Antibody Fv variants against Pyrococcus furiosus PF0239

The target was UPF0147 protein PF0239 from Pyrococcus furiosus: MIVEVVVMTNIEERINQIIQVLREQVVQDTAVPRNIRRAAEQAIEALQNKEKEPAVRAADAIAILEEISEDPNMPLHTRTIIWEVLGALEQIK

The starting Fv, numbered sequentially along each chain, was: VH: QVQLVQSGAEVKKPGASVKVSCKAFGYILTSHYMHWVRQAPGQGLEWVGWIGTFFGITNYAQKFQGRVTMTRDTSISTAYMELSRLRSDDTAVYYCARLVLRGWYFDIWGQGTMVTVSS VL: DIQMTQSPSSVSASVGDRVTIACRASESIGKYLNWYQQRPGKAPQLLIYAADTLQSGVPSRFSGSGSGTDFTLTINSLQPEDFATYYCQQSHDFPLTFGGGTKLEIK

Folding the sequences together gives this model.
């Protein structure tokens, strides 16, 4: 009961940290191509869908971000951030 | 002043593990990606891997995958690289290096840690 | 992996000389090329990033040029403290790779 509430709160805090990184480092970075910024926005929307369990939200966000992960126009600093975000999302089960 | 200070030299036998530390001074450890680069005696520089700024997610060069673990302890501003199942060709100086993400260059390097693997 | 080839592997020159070191990438890397200096027994130090931008505190006798696959580090009016090994490094794609180094010996 109390342990379950603390675990869900920690998972939601991790999701909020991932959202913050995507927003600050990708969506708000005007050097990033629009299609990549748009994919980051869509991943944030998937992560915010409280009607789904955290693992489902993470899987949806992974699918969105993996679609743009091979984009040749993605700057290396952005690809590094998305690579780290994908790794963090994979830890949400 | 910004500085990276590494642990002292290590002598190991084949099959053992080594854990090298890298303490950051003058900046917040998690404000930059930390990379590890090694240099065998008389040889060039070889990238080993990095630990990420935001979530501590790691990326290792393929040849080290499965033998290297990079971690950090933010409470003591220290990054670590552990290399297991050591072989004689792992003998090298191991450097930690701070990455400037925009531009992808290493602006601050540790002094290096010599790891010698010999029977 | 992007292979980086440096030439020459070593060079001997006198104080005051102009020295040029070449670095070639196996595929185009734009201007994502860095240069490091490593003095004997010391860690590498950044000289140049983005092919031609001097790091703060680096003497103006150092310069970089190039884009795509062919890059050059030039040292004008060589000084005794420039005795070192020089490495190029590409920052275009994973994994990061270094050139084999150029050892500069001062006569």
């Amino acid at each position: 009961m109390i342990v379950e509430v603390v675990v869900m709160t920690n998972i939601e805090e991790r999701i909020n940290q991932i959202i913050q990184v995507l927003r600050e480092q990708v969506v708000q970075d005007t050097a990033v191509p629009r299609n990549i910024r748009r994919a980051a926005e869509q991943a944030i929307e998937a992560l915010q869908n409280k009607e789904k369990e955290p693992a489902v939200r993470a899987a949806d966000a992974i699918a969105i971000l993996e679609e743009i992960s091979e984009d040749p126009n993605m700057p290396l600093h952005t690809r590094t951030i998305i690579w780290e975000v994908l790794g963090a999302l994979e830890q949400i089960k | 002043q910004v500085q990276l200070v590494q642990s002292g030299a290590e002598v190991k036998k084949p099959g053992a593990s080594v854990k090298v530390s890298c303490k950051a001074f003058g900046y917040i450890l998690t404000s930059h990606y930390m990379h590890w680069v090694r240099q065998a005696p008389g040889q060039g520089l070889e990238w080993v891997g990095w630990i990420g700024t935001f979530f501590g997610i790691t990326n290792y060069a393929q040849k080290f995958q499965g033998r290297v673990t990079m971690t950090r302890d933010t409470s003591i501003s220290t990054a670590y690289m552990e290399l297991s199942r050591l072989r004689s060709d792992d003998t090298a100086v191991y450097y930690c290096a701070r990455l400037v993400l925009r531009g992808w260059y290493f602006d601050i390097w540790g002094q290096g840690t010599m790891v010698t693997v010999s029977s | 992996d992007i292979q980086m080839t440096q030439s020459p592997s070593s060079v001997s020159a006198s104080v005051g000389d102009r020295v040029t070191i070449a670095c070639r990438a196996s595929e185009s890397i734009g201007k994502y090329l860095n240069w490091y200096q490593q003095r004997p027994g010391k860690a590498p130090q950044l000289l140049i990033y983005a092919a031609d931008t001097l790091q703060s505190g680096v003497p103006s006798r150092f310069s970089g040029s190039g884009s795509g696959t062919d890059f050059t580090l030039t040292i004008n009016s060589l000084q005794p403290e420039d005795f070192a090994t020089y490495y190029c490094q590409q920052s275009h794609d994973f994994p990061l790779t270094f050139g084999g180094g150029t050892k500069l010996e001062i006569k």

All structures and outcomes were computed, so every statement about binding is a prediction rather than a measurement.

1. The first step combined heavy N59->L, light H92->W and light D93->V. Heavy N59 and light H92 had grazed target W83 and L76 respectively, while light D93 formed a salt bridge with target R79. The variant scored level with the start, which remained the parent. Heavy L59 packed against target W83, but the salt bridge and hydrogen bonds elsewhere disappeared, so gains and losses may have cancelled.

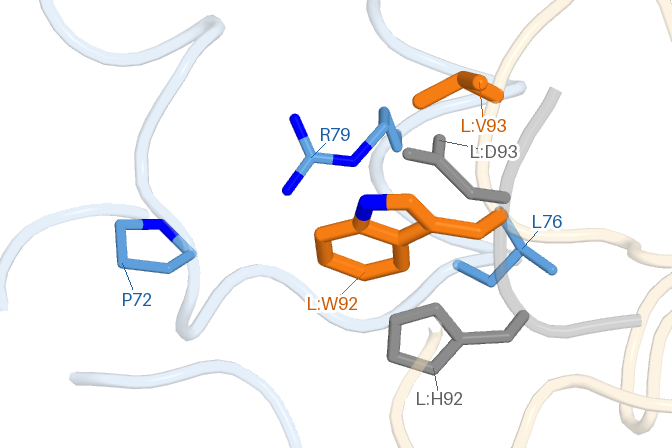
Light H92->W and D93->V near target P72, L76 and R79, with old side chains gray, new ones orange and target residues blue. Dashes in these pictures mark polar contacts in a single prediction; the text goes by what most predictions agree on, which may be fewer bonds.

2. Heavy T53->K came with light H92->N and F94->E. The threonine had made a backbone hydrogen bond to target E84, and the light residues had brushed target L76 and T80. This scored above the parent and replaced it. All three new residues made only glancing contact, though heavy W104 gained packing against target H77. The contacts did not clearly explain the gain.

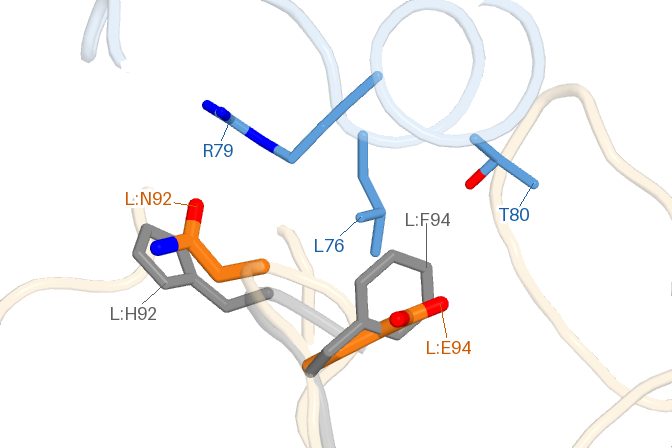
Light H92->N and F94->E beside target L76, R79 and T80.

3. In heavy CDR3, L101->P and W104->F changed a leucine lying against target H77, T80 and I81 and a tryptophan against target L76, H77 and T80. Scoring slightly above the parent, the pair was carried forward. Both residues kept target H77, and the phenylalanine also kept L76. Heavy W50 and K53 gained contacts with target E84, perhaps offsetting the reduced CDR3 packing.

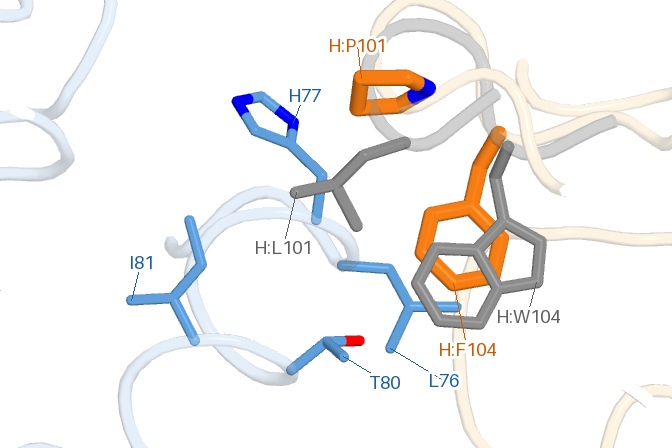
Heavy W104->F and L101->P with target L76, H77, T80 and I81.

4. Next came heavy Y33->H in CDR1 and I57->H in CDR2. The tyrosine had packed against target T80 and E84 and hydrogen-bonded to E84; the isoleucine had covered target E84, G87 and A88. The result scored below the parent. Heavy H33 kept the hydrogen bond without the packing, and heavy H57 lay against target W83 and E84. Lost nonpolar contact at either position could have been responsible.

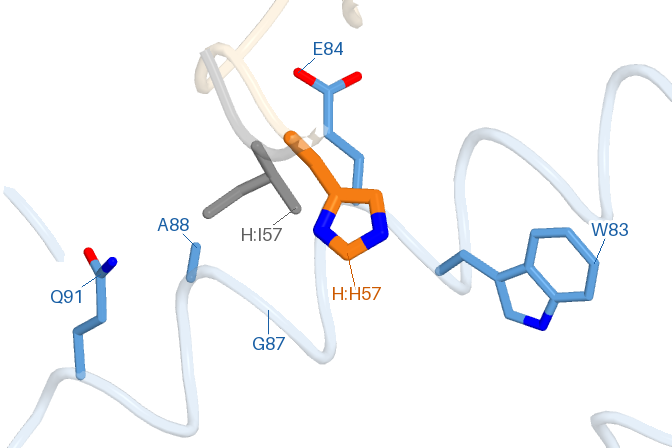
Heavy I57->H among target W83, E84, G87, A88 and Q91.

5. Light S91->A removed a hydroxyl from a CDR3 residue that only skimmed target L76. It scored about even with the parent and was not kept. Alanine made the same marginal contact, suggesting that the hydroxyl mattered little. The salt bridge from heavy R102 to target D29 also vanished, at no evident cost.

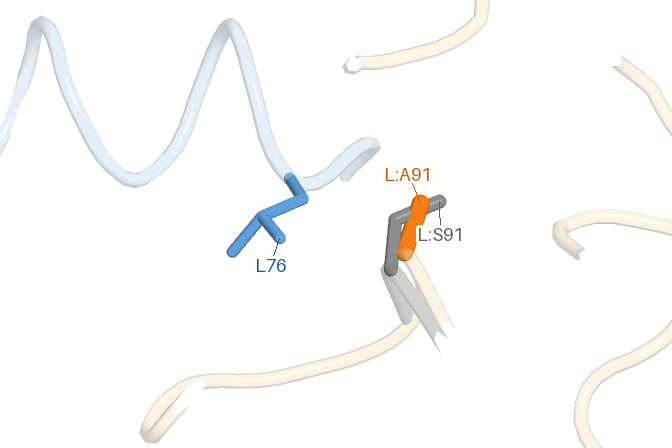
Light S91->A next to target L76.

6. Heavy Y33->R, N59->I and F104->I replaced residues resting on target T80 and E84, on W83, and on L76 and H77, respectively. This variant scored far below the parent. The pose shifted, with heavy R33 bonding to the target T80 backbone, heavy I59 grazing target G87, and heavy I104 meeting target L76, T80 and W83. Heavy W50 lost target T80 and W83, so disrupted aromatic packing was a plausible cause.

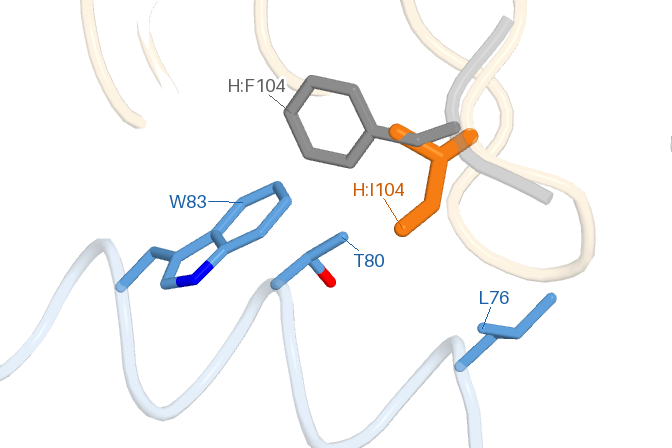
Heavy F104->I near target L76, T80 and W83, with the old binder laid onto the new pose.

7. Heavy Y33->H, W50->S and F54->T altered three rings around target E84. Between them they had also touched target V21, Q25, T80 and W83. The combination scored far below the parent. No reliable pose emerged, so new contacts could not be assigned, but smaller, more polar side chains probably removed too much packing surface.

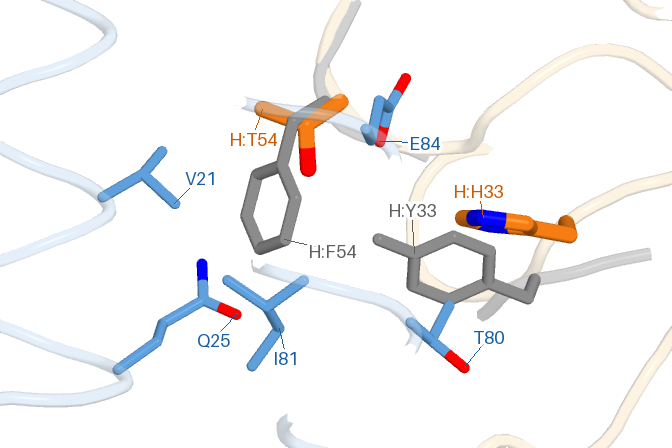
Heavy F54->T and Y33->H with target V21, Q25, T80, I81 and E84.

8. On its own, heavy F54->Y added a hydroxyl to the ring lying against target V21, Q25 and E84. The variant and parent scored about the same, and the parent stayed. Tyrosine preserved that packing and the backbone hydrogen bond to target E84, although heavy W50 lost target W83. The site apparently accepted either ring.

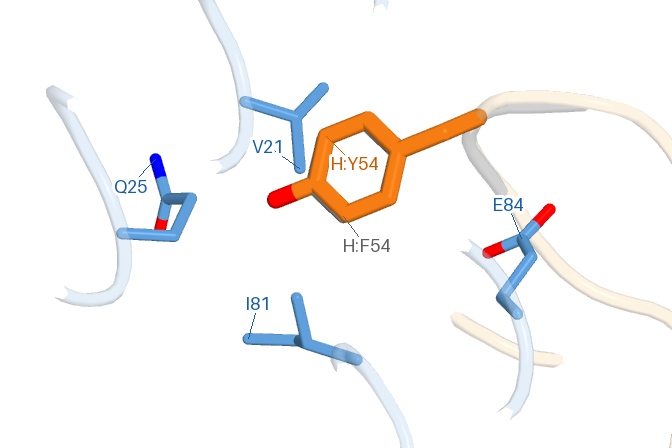
Heavy F54->Y against target V21, Q25, I81 and E84.

9. This step made heavy Y33->S, F54->D and R102->Y. Both aromatic residues had contacted target E84, while the arginine had a salt bridge to target D29 and a hydrogen bond to H77. It scored far below the parent. The complex could not be placed with confidence. Losing both rings and introducing an acid near target E84 were possible reasons.

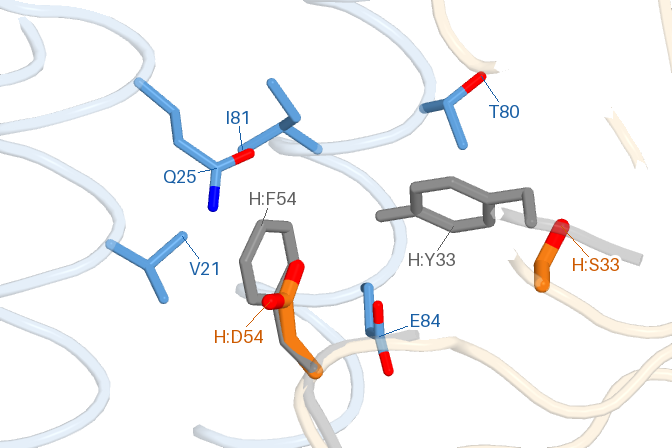
Heavy F54->D and Y33->S with target V21, Q25, T80, I81 and E84.

10. Within heavy CDR2, K53->D, F54->P and I57->H were made together. The first two positions had hydrogen-bonded to target E84 through their backbones, and the third had packed against target E84, G87 and A88. The set scored far below the parent, with no dependable pose. Proline lacks a backbone NH and aspartate repels glutamate, so the loop may have lost its hold on target E84.

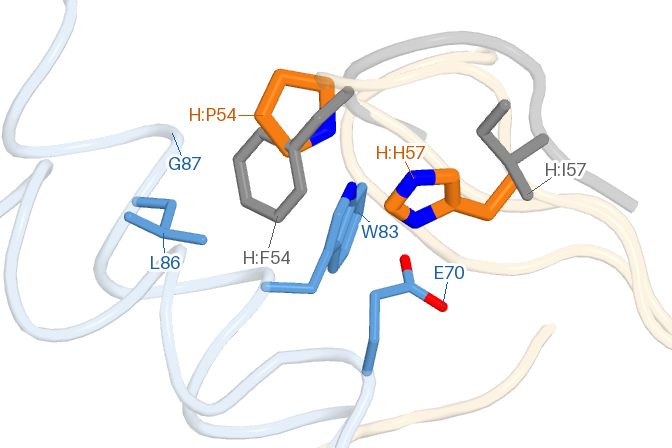
Heavy F54->P and I57->H with target E70, W83, L86 and G87, the old binder overlaid on the new pose.

11. Heavy I57->H was paired with light N92->H. The isoleucine had sat over target E84, G87 and A88, and the asparagine had just reached target L76. Together they scored far below the parent. Heavy H57 nevertheless added hydrogen bonds to target Q91 and the A88 backbone, while light H92 stayed peripheral. Heavy W50 lost target W83 and E84, which may have outweighed the new bonds, but neither change was isolated.

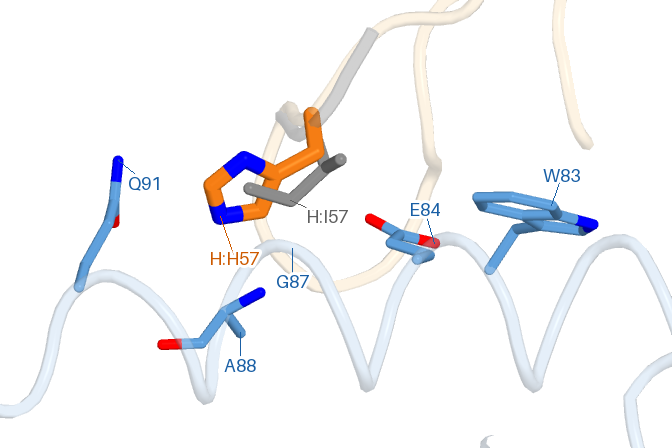
Heavy I57->H beside target W83, E84, G87, A88 and Q91.

12. Heavy P101->G, heavy R102->S and light S91->G trimmed both CDR3 loops. The heavy residues had engaged target H77, the arginine also reaching D29, and the serine had brushed target L76. The variant scored on a par with the parent and was set aside. Only faint contacts remained at these positions, while heavy F104 gained target T80. The salt bridge again looked dispensable.

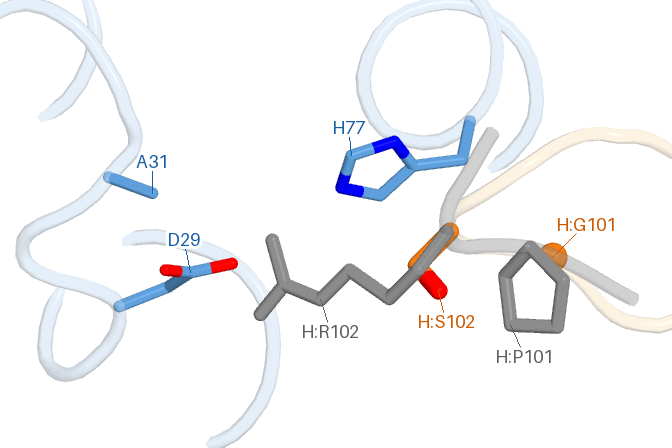
Heavy R102->S and P101->G near target D29, A31 and H77.

13. Heavy F55->W enlarged a CDR2 ring that touched target R14, Q17, I18, V21, E84 and A88. It scored level with the parent, so phenylalanine stayed. Tryptophan retained those contacts, reached target V85 and hydrogen-bonded to target Q17. There seemed to be room for a larger ring, but phenylalanine may already have supplied the useful packing.

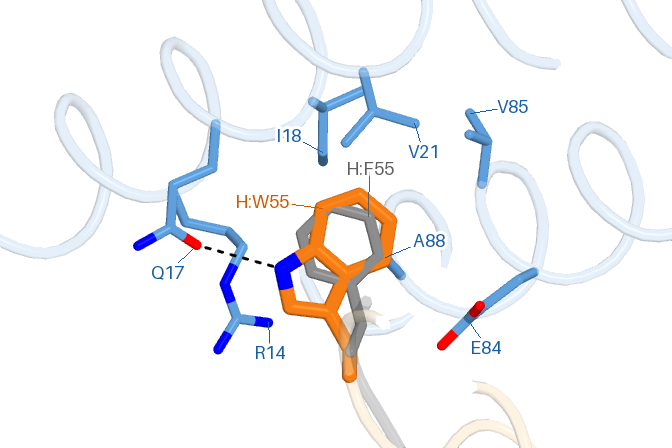
Heavy F55->W among target R14, Q17, I18, V21, E84, V85 and A88.

14. Heavy P101->L restored the starting residue where proline had packed only against target H77. This scored slightly above the parent and became the new one. Leucine also reached target T80 and I81, and heavy F104 gained T80, probably giving a fuller fit along the helix despite some lost contacts with target E84. The design now differed from that of step 2 only by heavy W104->F, pointing to phenylalanine as the useful part of step 3.

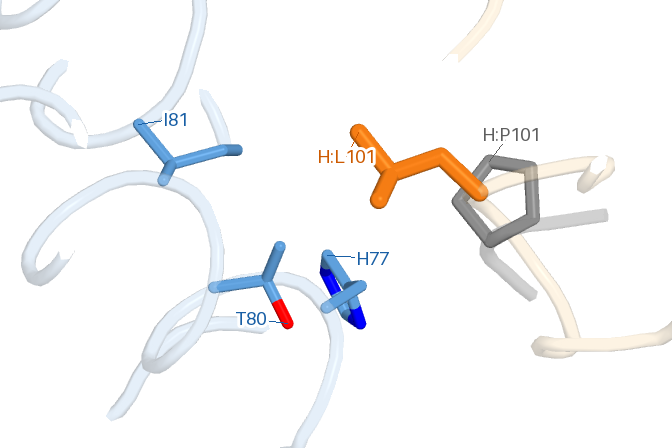
Heavy P101->L against target H77, T80 and I81.

15. Heavy W50->N and I57->G shrank CDR2 side chains that had covered target T80 and W83, and target E84, G87 and A88. The pair scored far below the parent. Asparagine found no stable contact, and glycine offered only a backbone hydrogen bond to target E84. A regained salt bridge from light D93 to target R79 apparently could not make up for the missing hydrophobic surface.

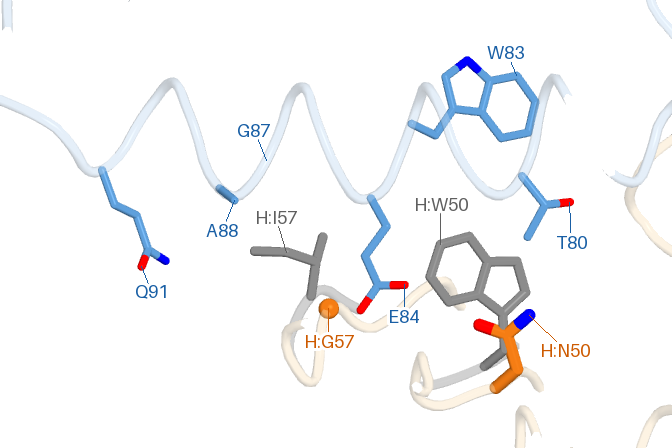
Heavy I57->G and W50->N with target T80, W83, E84, G87, A88 and Q91.

16. Heavy Y33->K, K53->Y and G56->L all bordered target E84. The tyrosine and the glycine backbone had hydrogen-bonded to it, whereas the lysine had scarcely touched it. The outcome scored far below the parent, and no trustworthy pose was obtained. Losing the tyrosine may have hurt, or leucine may have distorted a turn that needed glycine.

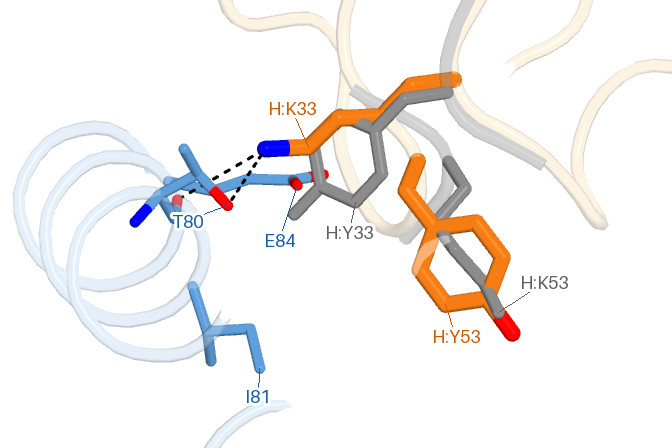
Heavy Y33->K and K53->Y near target T80, I81 and E84.

17. Heavy I57->Y accompanied light E94->I. The isoleucine had packed against target E84, G87 and A88, and the glutamate had skimmed target L76 and T80. This scored below the parent. Heavy Y57 hydrogen-bonded to target Q91 and the G87 backbone but left A88, while light I94 met target W83. Heavy Y33, W50 and F55 each lost some packing, suggesting that the new contacts displaced more useful ones.

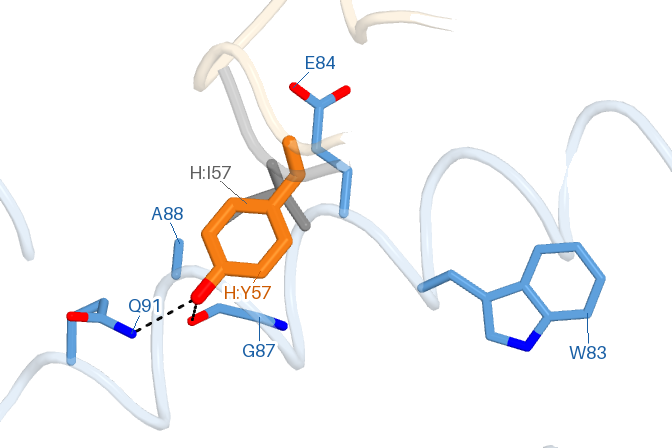
Heavy I57->Y beside target W83, E84, G87, A88 and Q91.

18. Heavy K53->Y, F54->K and R102->Q replaced a lysine grazing target E84, a ring against target V21, Q25 and E84, and an arginine engaging target D29 and H77. The variant scored below the parent. Heavy Y53 reached target I81 and heavy Q102 hydrogen-bonded to target D29. Heavy K54 kept its backbone bond but packed only against target V21. Since the arginine had seemed expendable in step 12, the missing ring was a likelier cause.

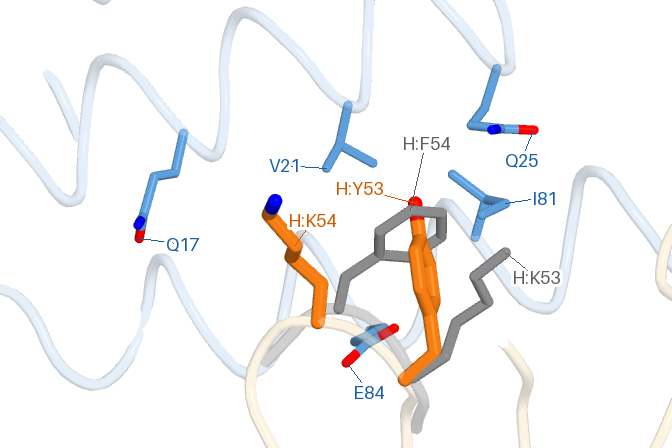
Heavy F54->K and K53->Y with target Q17, V21, Q25, I81 and E84.

The best design came from step 14 and scored far above the start, with a confidently predicted interface. It carried heavy T53->K and W104->F plus light H92->N and F94->E: VH: QVQLVQSGAEVKKPGASVKVSCKAFGYILTSHYMHWVRQAPGQGLEWVGWIGKFFGITNYAQKFQGRVTMTRDTSISTAYMELSRLRSDDTAVYYCARLVLRGFYFDIWGQGTMVTVSS VL: DIQMTQSPSSVSASVGDRVTIACRASESIGKYLNWYQQRPGKAPQLLIYAADTLQSGVPSRFSGSGSGTDFTLTINSLQPEDFATYYCQQSNDEPLTFGGGTKLEIK

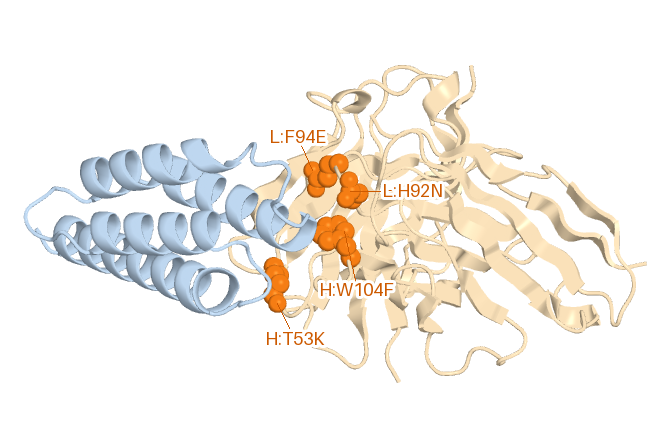
The whole final complex, with the target pale blue, the binder pale orange and side chains that differ from the start as orange spheres.

For this target, the predictions favored aromatic and aliphatic packing around a hydrogen-bonded target E84. Heavy Y33 and the backbone of heavy F54, F55 and G56 supplied the bonds. Heavy position 54 suited phenylalanine or tyrosine, and 55 suited phenylalanine or tryptophan. Heavy W50 covered target T80 and W83, while heavy I57 fitted over the small target residues G87 and A88. Near target L76 to I81, heavy L101 and F104 were modestly preferred. Heavy K53 with light N92 and E94 helped as a group, for unclear reasons.

The predictions disfavored variants with small or charged replacements for heavy Y33, W50 or F54, with changes likely to distort the heavy CDR2 backbone, or with histidine, tyrosine or glycine at heavy 57, although these were all tested in combinations. The salt bridges to target D29 and R79 appeared optional, and extra hydrogen bonds to target Q17 or Q91 came with no predicted gain.